The target is Phage-Barnase-EndoU-ColicinE5/D-RelE like nuclease 2 domain-containing protein.

Target sequence: METVRSKNDVQIRLPDERWLHIIESHTEMAGLYSDVLETVEDPDAIYEAESGELLATKEVQSDKYLVVVYKEVSREGGFVITAFLTRRSKQLERRSKIWARQR

Starting minibinder sequence: NMSYEEIKRALSANVREFRRQMAVNRRRIAAETGGPIPPEMEEIPFSLYPPDLQRLPERVFRLYDMLVRAVAERARQQ

This is the structural model for those sequences.
Amino acid sequence: METVRSKNDVQIRLPDERWLHIIESHTEMAGLYSDVLETVEDPDAIYEAESGELLATKEVQSDKYLVVVYKEVSREGGFVITAFLTRRSKQLERRSKIWARQR
Amino acid sequence: NMSYEEIKRALSANVREFRRQMAVNRRRIAAETGGPIPPEMEEIPFSLYPPDLQRLPERVFRLYDMLVRAVAERARQQ
């Protein structure tokens, strides 16, 4: 099991069982395990979902985004819920942006 | 040799079975330790797997490796 620290300095877990579930739902994610962790640690932007989940995002190719959905359960830890690739950045912008890389 | 779609189907079936067995295993661990059922997000050490489940992760990870190669091949063709 691998972990990274979020921008809120929370340790985010990605267990193998969770990863296998993610690639079952999003087979295009196969081989992107390290990219998921790096996106949580060093995102371009972070959005918040209605239920309190966080979306770490990173542009990985022109107009193609890696989105990692995770939850900070407490100050002591959290976990990755799912991850996927999308070209639909407008749907992300509808959400509250809570962090963004400085220019 | 398996096609991309055959790999996906096989992986999905094996991942579903693996998750089912892990849920059974979590309940067994809780019973043995007297503690709460370990949540899905908590990694369970391989030494706590029952013997009949120890080969299932190998099959799942082999199918995953095949999927990684198939995804890379599809990307080169696009």
């Amino acid at each position: 099991m691998e972990t990274v620290r979020s921008k809120n300095d929370v340790q985010i877990r990605l267990p193998d069982e969770r990863w296998l579930h993610i690639i079952e739902s999003h087979t295009e994610m196969a081989g992107l395990y390290s990219d998921v962790l790096e996106t949580v640690e060093d995102p371009d932007a972070i959005y918040e979902a209605e239920s309190g989940e966080l979306l770490a995002t990173k542009e990985v190719q022109s107009d193609k985004y890696l989105v990692v959905v995770y939850k900070e359960v407490s100050r002591e830890g959290g976990f990755v819920i799912t991850a996927f690739l999308t070209r639909r950045s407008k749907q992300l912008e509808r959400r509250s942006k809570i962090w963004a890389r400085q220019r | 040799n398996m096609s991309y779609e055959e790999i996906k189907r096989a992986l999905s079936a094996n991942v579903r079975e693996f998750r089912r067995q892990m849920a059974v295993n979590r309940r067994r661990i809780a019973a043995e330790t007297g503690g709460p059922i370990p949540p899905e997000m908590e990694e369970i050490p391989f030494s706590l797997y029952p013997p009949d489940l120890q080969r299932l992760p190998e099959r799942v990870f082999r199918l995953y490796d095949m999927l990684v190669r198939a995804v890379a091949e599809r990307a080169r063709q696009q």

All structures, and all verdicts on whether an edit strengthens, weakens or preserves binding, are computed rather than measured.

## Candidate 1: Thr41

Predicted binding after changing the binder's methionine 41 to threonine is far worse than that of the starting design. Met41 sits in a loop and rests against target Arg18 and Phe79. Threonine is shorter and more polar, so it probably cannot fill that space, though the variant yields no reliable complex to check.

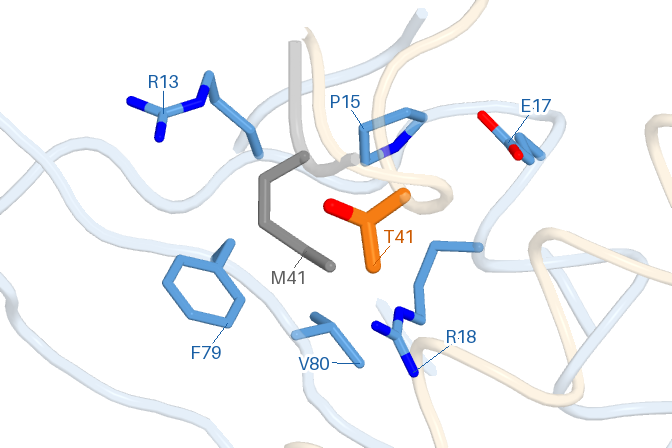
Methionine 41 (gray) to threonine (orange), overlaid on the earlier pose, with target residues including Arg18 and Phe79 in blue. The close-ups each come from a single predicted structure, whose polar contacts are dashed; a bond that most other predictions lack is treated as absent in the text.

## Candidate 2: Lys22

In terms of predicted binding, methionine 22 to lysine is a step backward from the starting design. Met22, in the binder's first helix, lies against target Glu17. Lysine could in principle pair with that acid, but its placement is uncertain, and the result suggests that methionine's packing is worth more here.

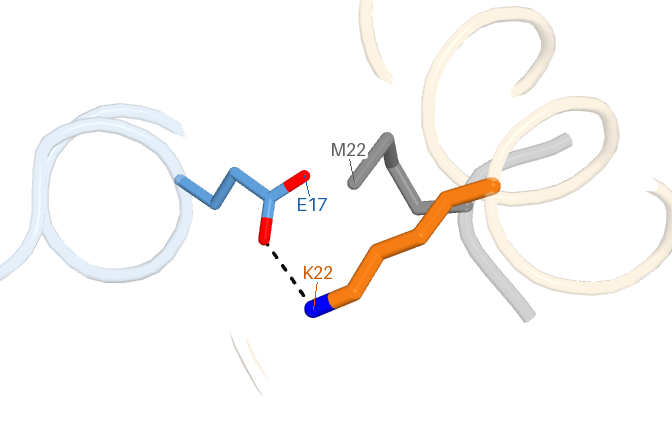
Methionine 22 to lysine, beside target Glu17.

## Candidate 3: Ile68

With valine 68 to isoleucine, modelled binding drops sharply from the starting level. Val68, in the binder's second helix, meets the target loop at Ala30 and Gly31. The variant has no dependable pose, but a contact so near the target backbone may leave no room for an extra carbon.

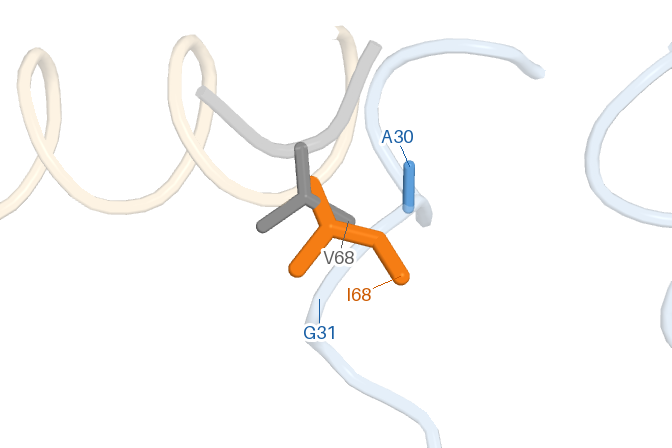
Valine 68 to isoleucine, beside target Ala30 and Gly31.

## Candidate 4: Phe41

The edit under evaluation is methionine 41 to phenylalanine, and the result is predicted to bind more loosely than the starting design. A ring keeps this loop position hydrophobic, yet the model cannot settle on a complex. Since threonine also loses, the surface at target Arg18 and Phe79 may prefer a long, flexible side chain.

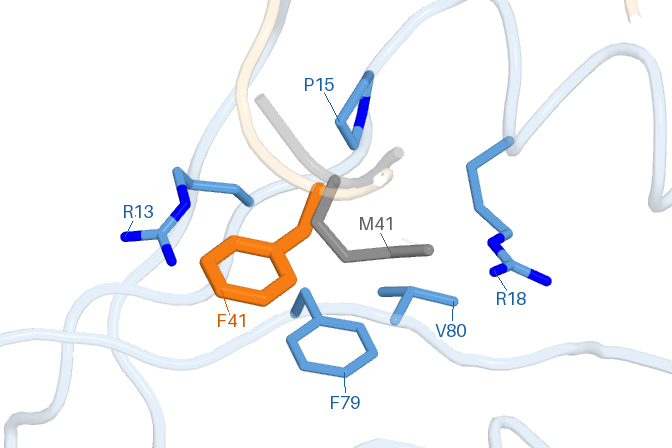
Methionine 41 to phenylalanine, near target Pro15, Arg18 and Phe79.

## Candidate 5: His4

Computed binding after tyrosine 4 to histidine is far worse than that of the starting design. Tyr4, early in the first helix, hydrogen-bonds to target Thr27. Histidine can form hydrogen bonds too, but may be too short to make this one; there is no trustworthy pose to confirm it.

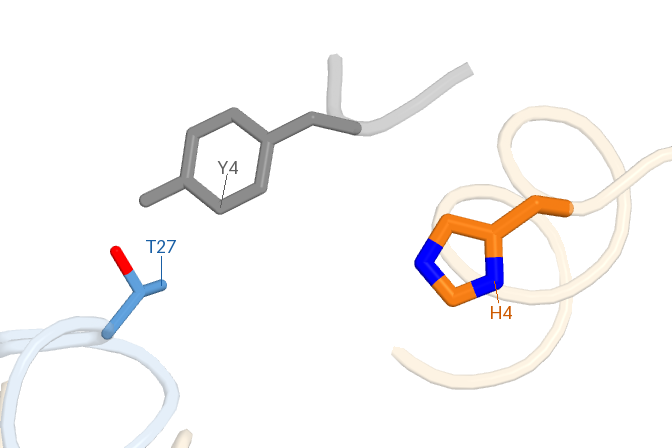
Tyrosine 4 to histidine, overlaid on the earlier pose beside target Thr27.

## Candidate 6: Asn26

For predicted binding, arginine 26 to asparagine is a step down from the starting design. Arg26, in the first helix, forms a salt bridge with target Glu17. The new contacts are unresolved, but a short, neutral amide cannot make that bridge, which likely accounts for the loss.

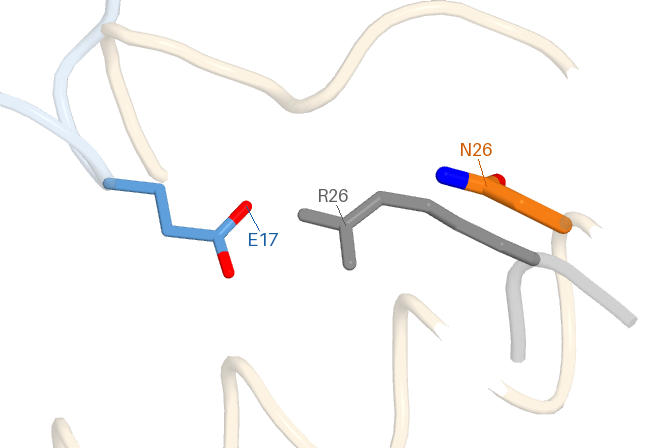
Arginine 26 to asparagine, overlaid on the earlier pose beside target Glu17.

## Candidate 7: Phe11

With leucine 11 to phenylalanine, modelled binding rises far above the starting level. Leu11, in the first helix, only grazes target Ile23, whereas Phe11 lies against target Leu20, Ile23 and Glu24. The larger ring appears to fill space that leucine leaves open.

Elsewhere, binder Tyr4 gains packing with target Thr27, and binder Arg19 gains packing and a salt bridge with target Glu17. Phe11 is carried forward in the best design so far.

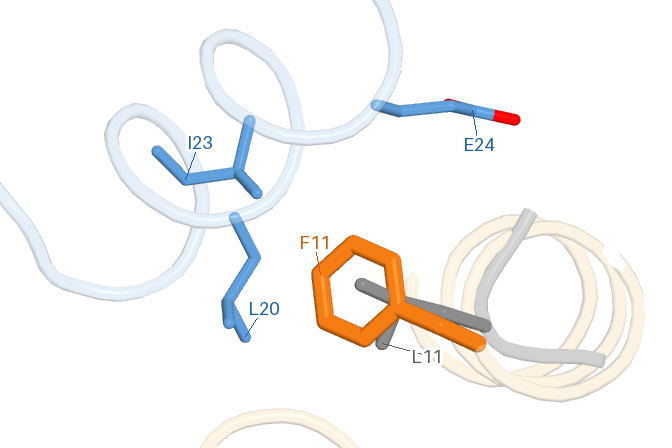
Leucine 11 to phenylalanine, beside target Leu20, Ile23 and Glu24.

## Candidate 8: Gln11

Here the edit is phenylalanine 11 to glutamine, and the binder is predicted to be much looser than the best design so far. No reliable pose emerges. A polar amide is presumably a poor substitute for the ring that covers target Leu20, Ile23 and Glu24.

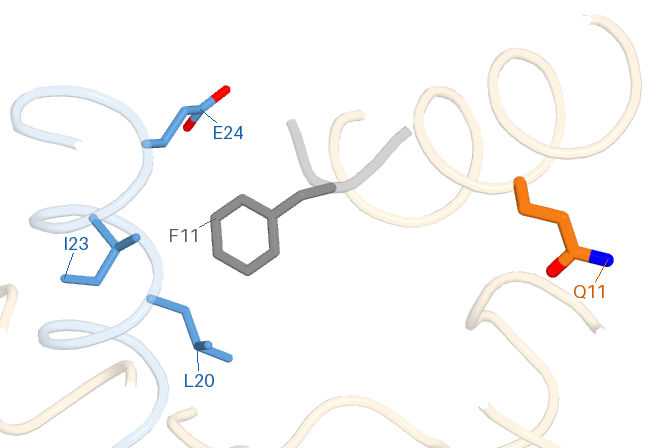
Phenylalanine 11 to glutamine, overlaid on the earlier pose beside target Leu20, Ile23 and Glu24.

## Candidate 9: Met19

Predicted binding after arginine 19 to methionine is far worse than that of the best design so far. From the first helix, Arg19 touches target Glu17 and His21 and pairs with the glutamate's charge. Methionine keeps much of the length but is neutral, so charge probably matters, although the variant cannot be placed with confidence.

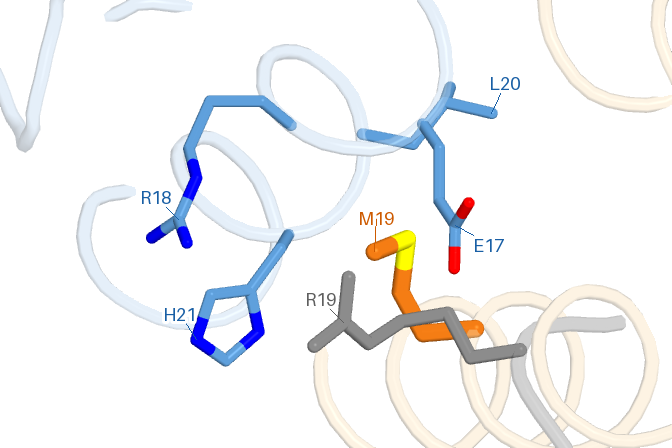
Arginine 19 to methionine, overlaid on the earlier pose near target Glu17 and His21.

## Candidate 10: Lys11

In terms of computed binding, phenylalanine 11 to lysine is a large step backward from the best design so far. The bound arrangement is uncertain. Any attraction to target Glu24 seems outweighed by losing the ring and bringing a charge near the hydrophobic Leu20 and Ile23 of the target.

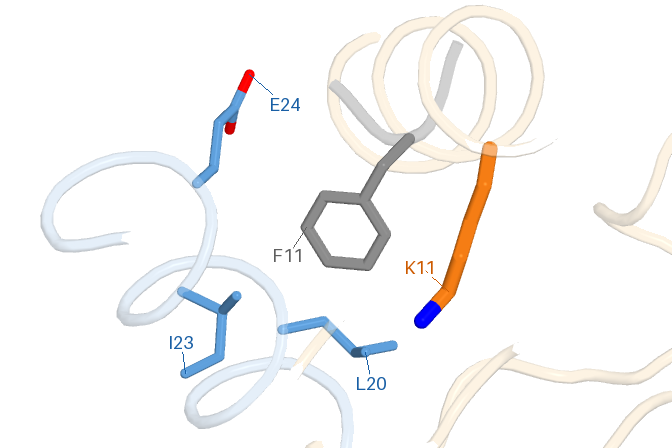
Phenylalanine 11 to lysine, overlaid on the earlier pose beside target Leu20, Ile23 and Glu24.

## Candidate 11: Pro64

With tyrosine 64 to proline, modelled binding falls far below that of the best design so far. Tyr64, in the second helix, nestles against target Trp19, Ile23 and Ala30, and hydrogen-bonds to target Trp19 and the Gly31 backbone. Proline gives no credible complex; it lacks the aromatic ring and hydroxyl, and may also distort the helix.

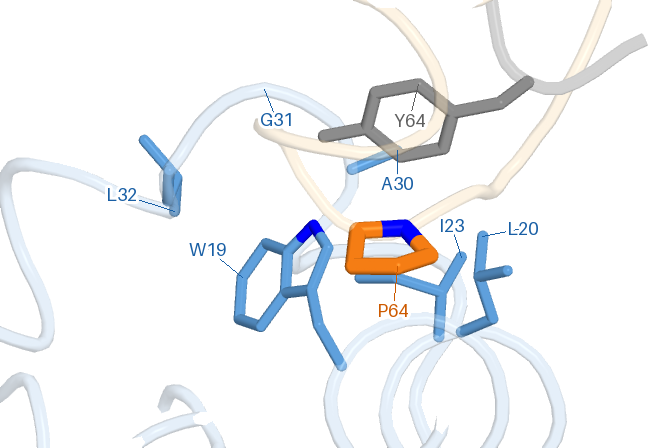
Tyrosine 64 to proline, overlaid on the earlier pose near target Trp19, Ile23, Ala30 and Gly31.

## Candidate 12: Ile11

This candidate changes phenylalanine 11 to isoleucine and is expected to bind far more loosely than the best design so far. Its contacts cannot be assigned reliably. With both leucine and isoleucine trailing phenylalanine, hydrophobicity alone seems insufficient, and the patch at target Leu20 and Ile23 likely needs the ring's size and flat shape.

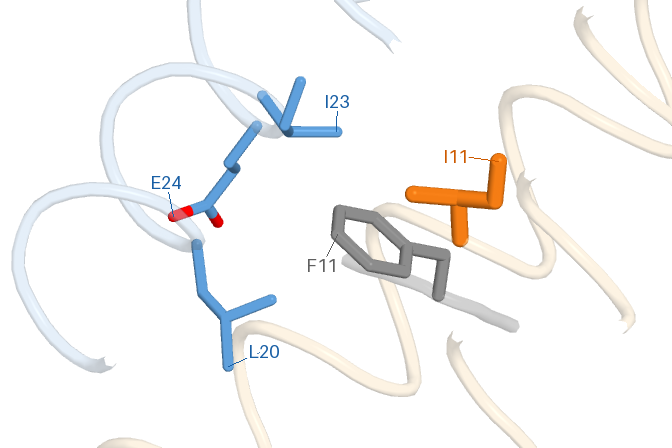
Phenylalanine 11 to isoleucine, beside target Leu20, Ile23 and Glu24.

## Candidate 13: Gly8

Predicted binding after lysine 8 to glycine is much worse than that of the best design so far. Lys8 leans on target Thr27 from the first helix. Glycine removes the side chain and tends to destabilize helices, and without a dependable pose either explanation remains possible.

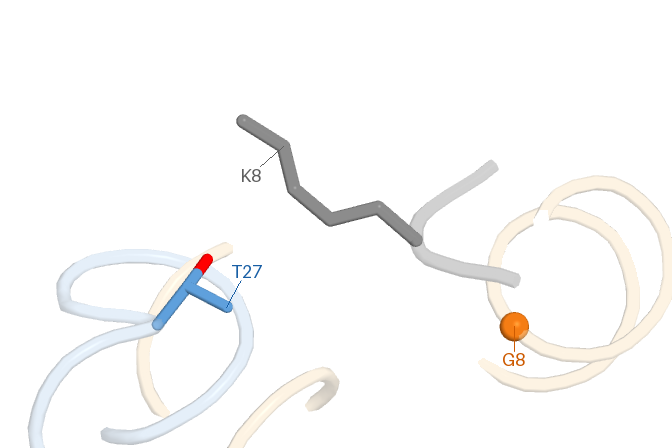
Lysine 8 to glycine, overlaid on the earlier pose beside target Thr27.

## Candidate 14: Lys12

In terms of predicted binding, serine 12 to lysine is an improvement over the best design so far. Ser12, in the first helix, both touches and hydrogen-bonds to target Glu24; Lys12 keeps only the packing. Binder Tyr4 trades packing for a hydrogen bond with target Thr27, while binder Phe11 and Arg19 lose their packing with target Glu24 and Glu17, respectively.

These contacts do not readily explain the gain. A positive charge near Glu24 may help, although Lys12 shows no salt bridge. It is carried forward with Phe11.

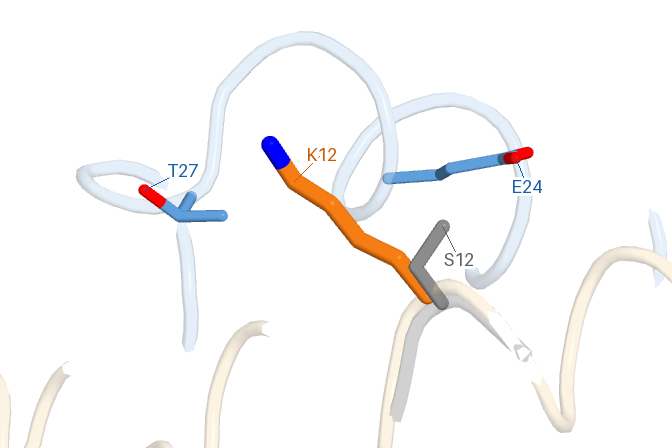
Serine 12 to lysine, near target Glu24 and Thr27.

## Candidate 15: Met64

With tyrosine 64 to methionine, computed binding drops steeply from that of the best design so far. Met64 retains contact with target Ile23 but loses those with Trp19, Ala30 and Gly31. The binder shifts, its Tyr4 loses the hydrogen bond to target Thr27, and its Phe61 comes off target Asp16 and Leu20. This suggests that Tyr64 helps position the whole binder.

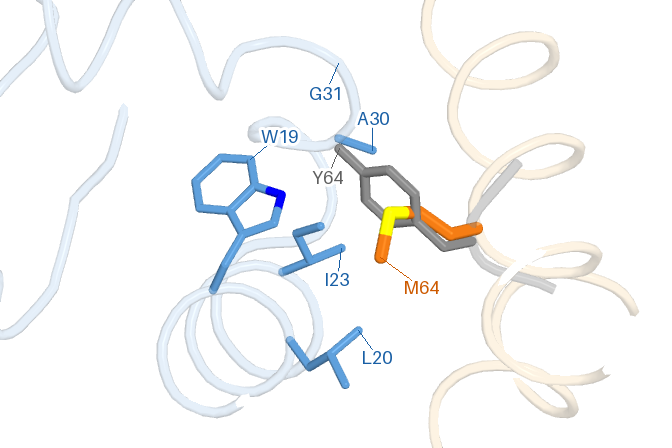
Tyrosine 64 to methionine, near target Trp19, Ile23, Ala30 and Gly31.

## Candidate 16: Phe64

The edit is tyrosine 64 to phenylalanine, and it gives a far looser predicted binder than the best design so far. Removing just the hydroxyl eliminates the hydrogen bonds to target Trp19 and Gly31. The ring now only brushes target Trp19, Leu20 and Ile23, and binder Phe61 again leaves target Asp16 and Leu20. The hydroxyl appears to hold the ring in place.

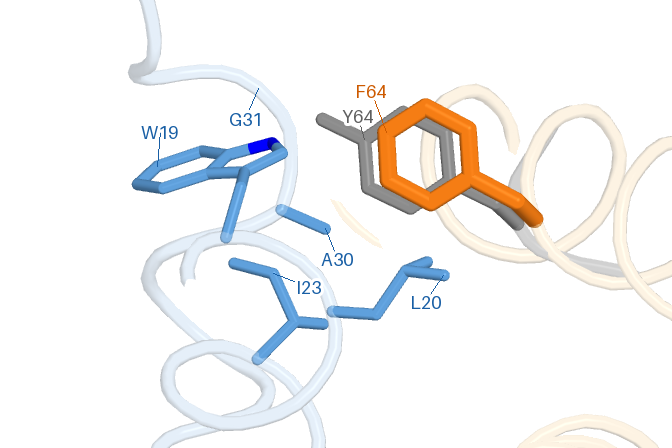
Tyrosine 64 to phenylalanine, near target Trp19, Leu20, Ile23 and Gly31.

## Candidate 17: Asp64

Modelled binding after tyrosine 64 to aspartate is far worse than that of the best design so far. Tyrosine's packing and hydrogen bonds give way to a glancing contact with target Ile23, probably because aspartate is too short and its charge unsuited to this site. Binder Phe61 loses target Leu20. A like-charge approach between binder Arg19 and target Arg18 also disappears, without making up the loss.

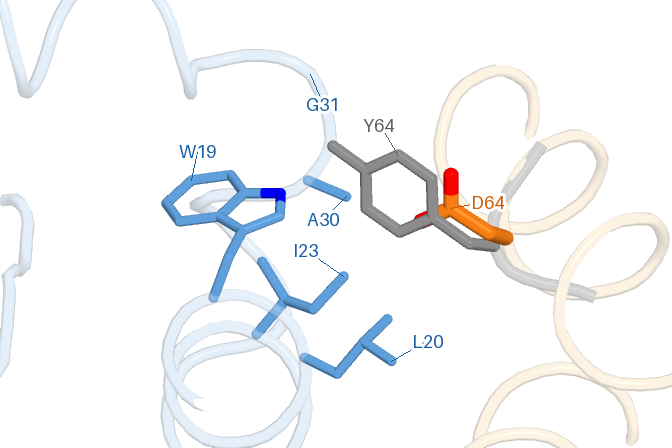
Tyrosine 64 to aspartate, near target Trp19, Leu20 and Ile23.

## Candidate 18: Lys57

For predicted binding, proline 57 to lysine is an improvement over the best design so far. Pro57, in the second helix, has no consistent contact with the target, whereas Lys57 lies against target Asp16 and forms a salt bridge with it. Binder Arg19 also recovers its packing and salt bridge with target Glu17. Better pairing with these adjacent acids plausibly explains the gain, and Lys57 is kept.

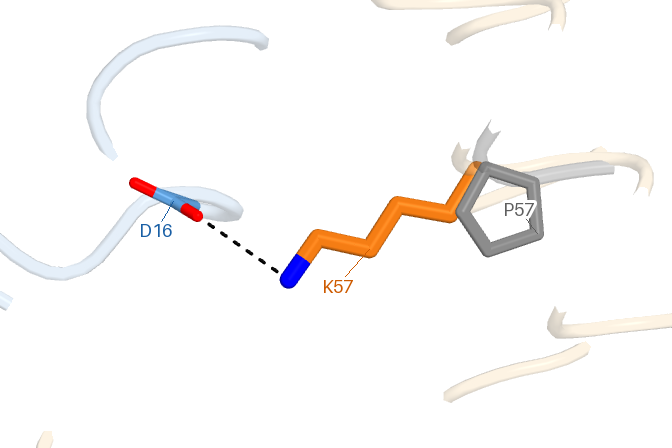
Proline 57 to lysine, beside target Asp16.

## The best design overall

The top-ranked design combines leucine 11 to phenylalanine, serine 12 to lysine and proline 57 to lysine. Its predicted binding is far better than that of the starting design, and its interface is modelled with confidence.

Final sequence: NMSYEEIKRAFKANVREFRRQMAVNRRRIAAETGGPIPPEMEEIPFSLYPPDLQRLKERVFRLYDMLVRAVAERARQQ

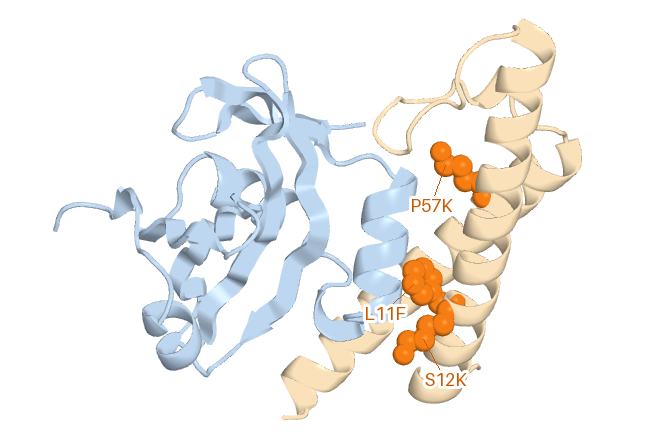
The final complex, with the target pale blue, the binder pale orange and the side chains that differ from the start as orange spheres.

## What this target wants

The predictions favor aromatic anchors at binder positions 11 and 64. Phenylalanine at 11 covers target Leu20 and Ile23, and the aliphatic, polar and charged alternatives tested all rank far lower. Position 64 calls for tyrosine, whose hydrogen bonds reach target Trp19 and the Gly31 backbone; even phenylalanine is a poor replacement.

Around these anchors, the predictions favor long, positive side chains facing the target's acids: binder Lys57 at Asp16, Arg19 and Arg26 at Glu17, and Lys12 at Glu24. A nearby acid is no guarantee, since binder position 22 does better with methionine than with lysine.

They also favor keeping binder Tyr4 and Lys8 against target Thr27, binder Met41 against target Phe79, and binder Val68 against target Ala30 and Gly31. They disfavor shorter side chains at 4 and 41, a rigid ring at 41, extra bulk at 68, and the helix breakers glycine at 8 and proline at 64. Those variants lack reliable poses, so the reasons for their lower rankings remain tentative.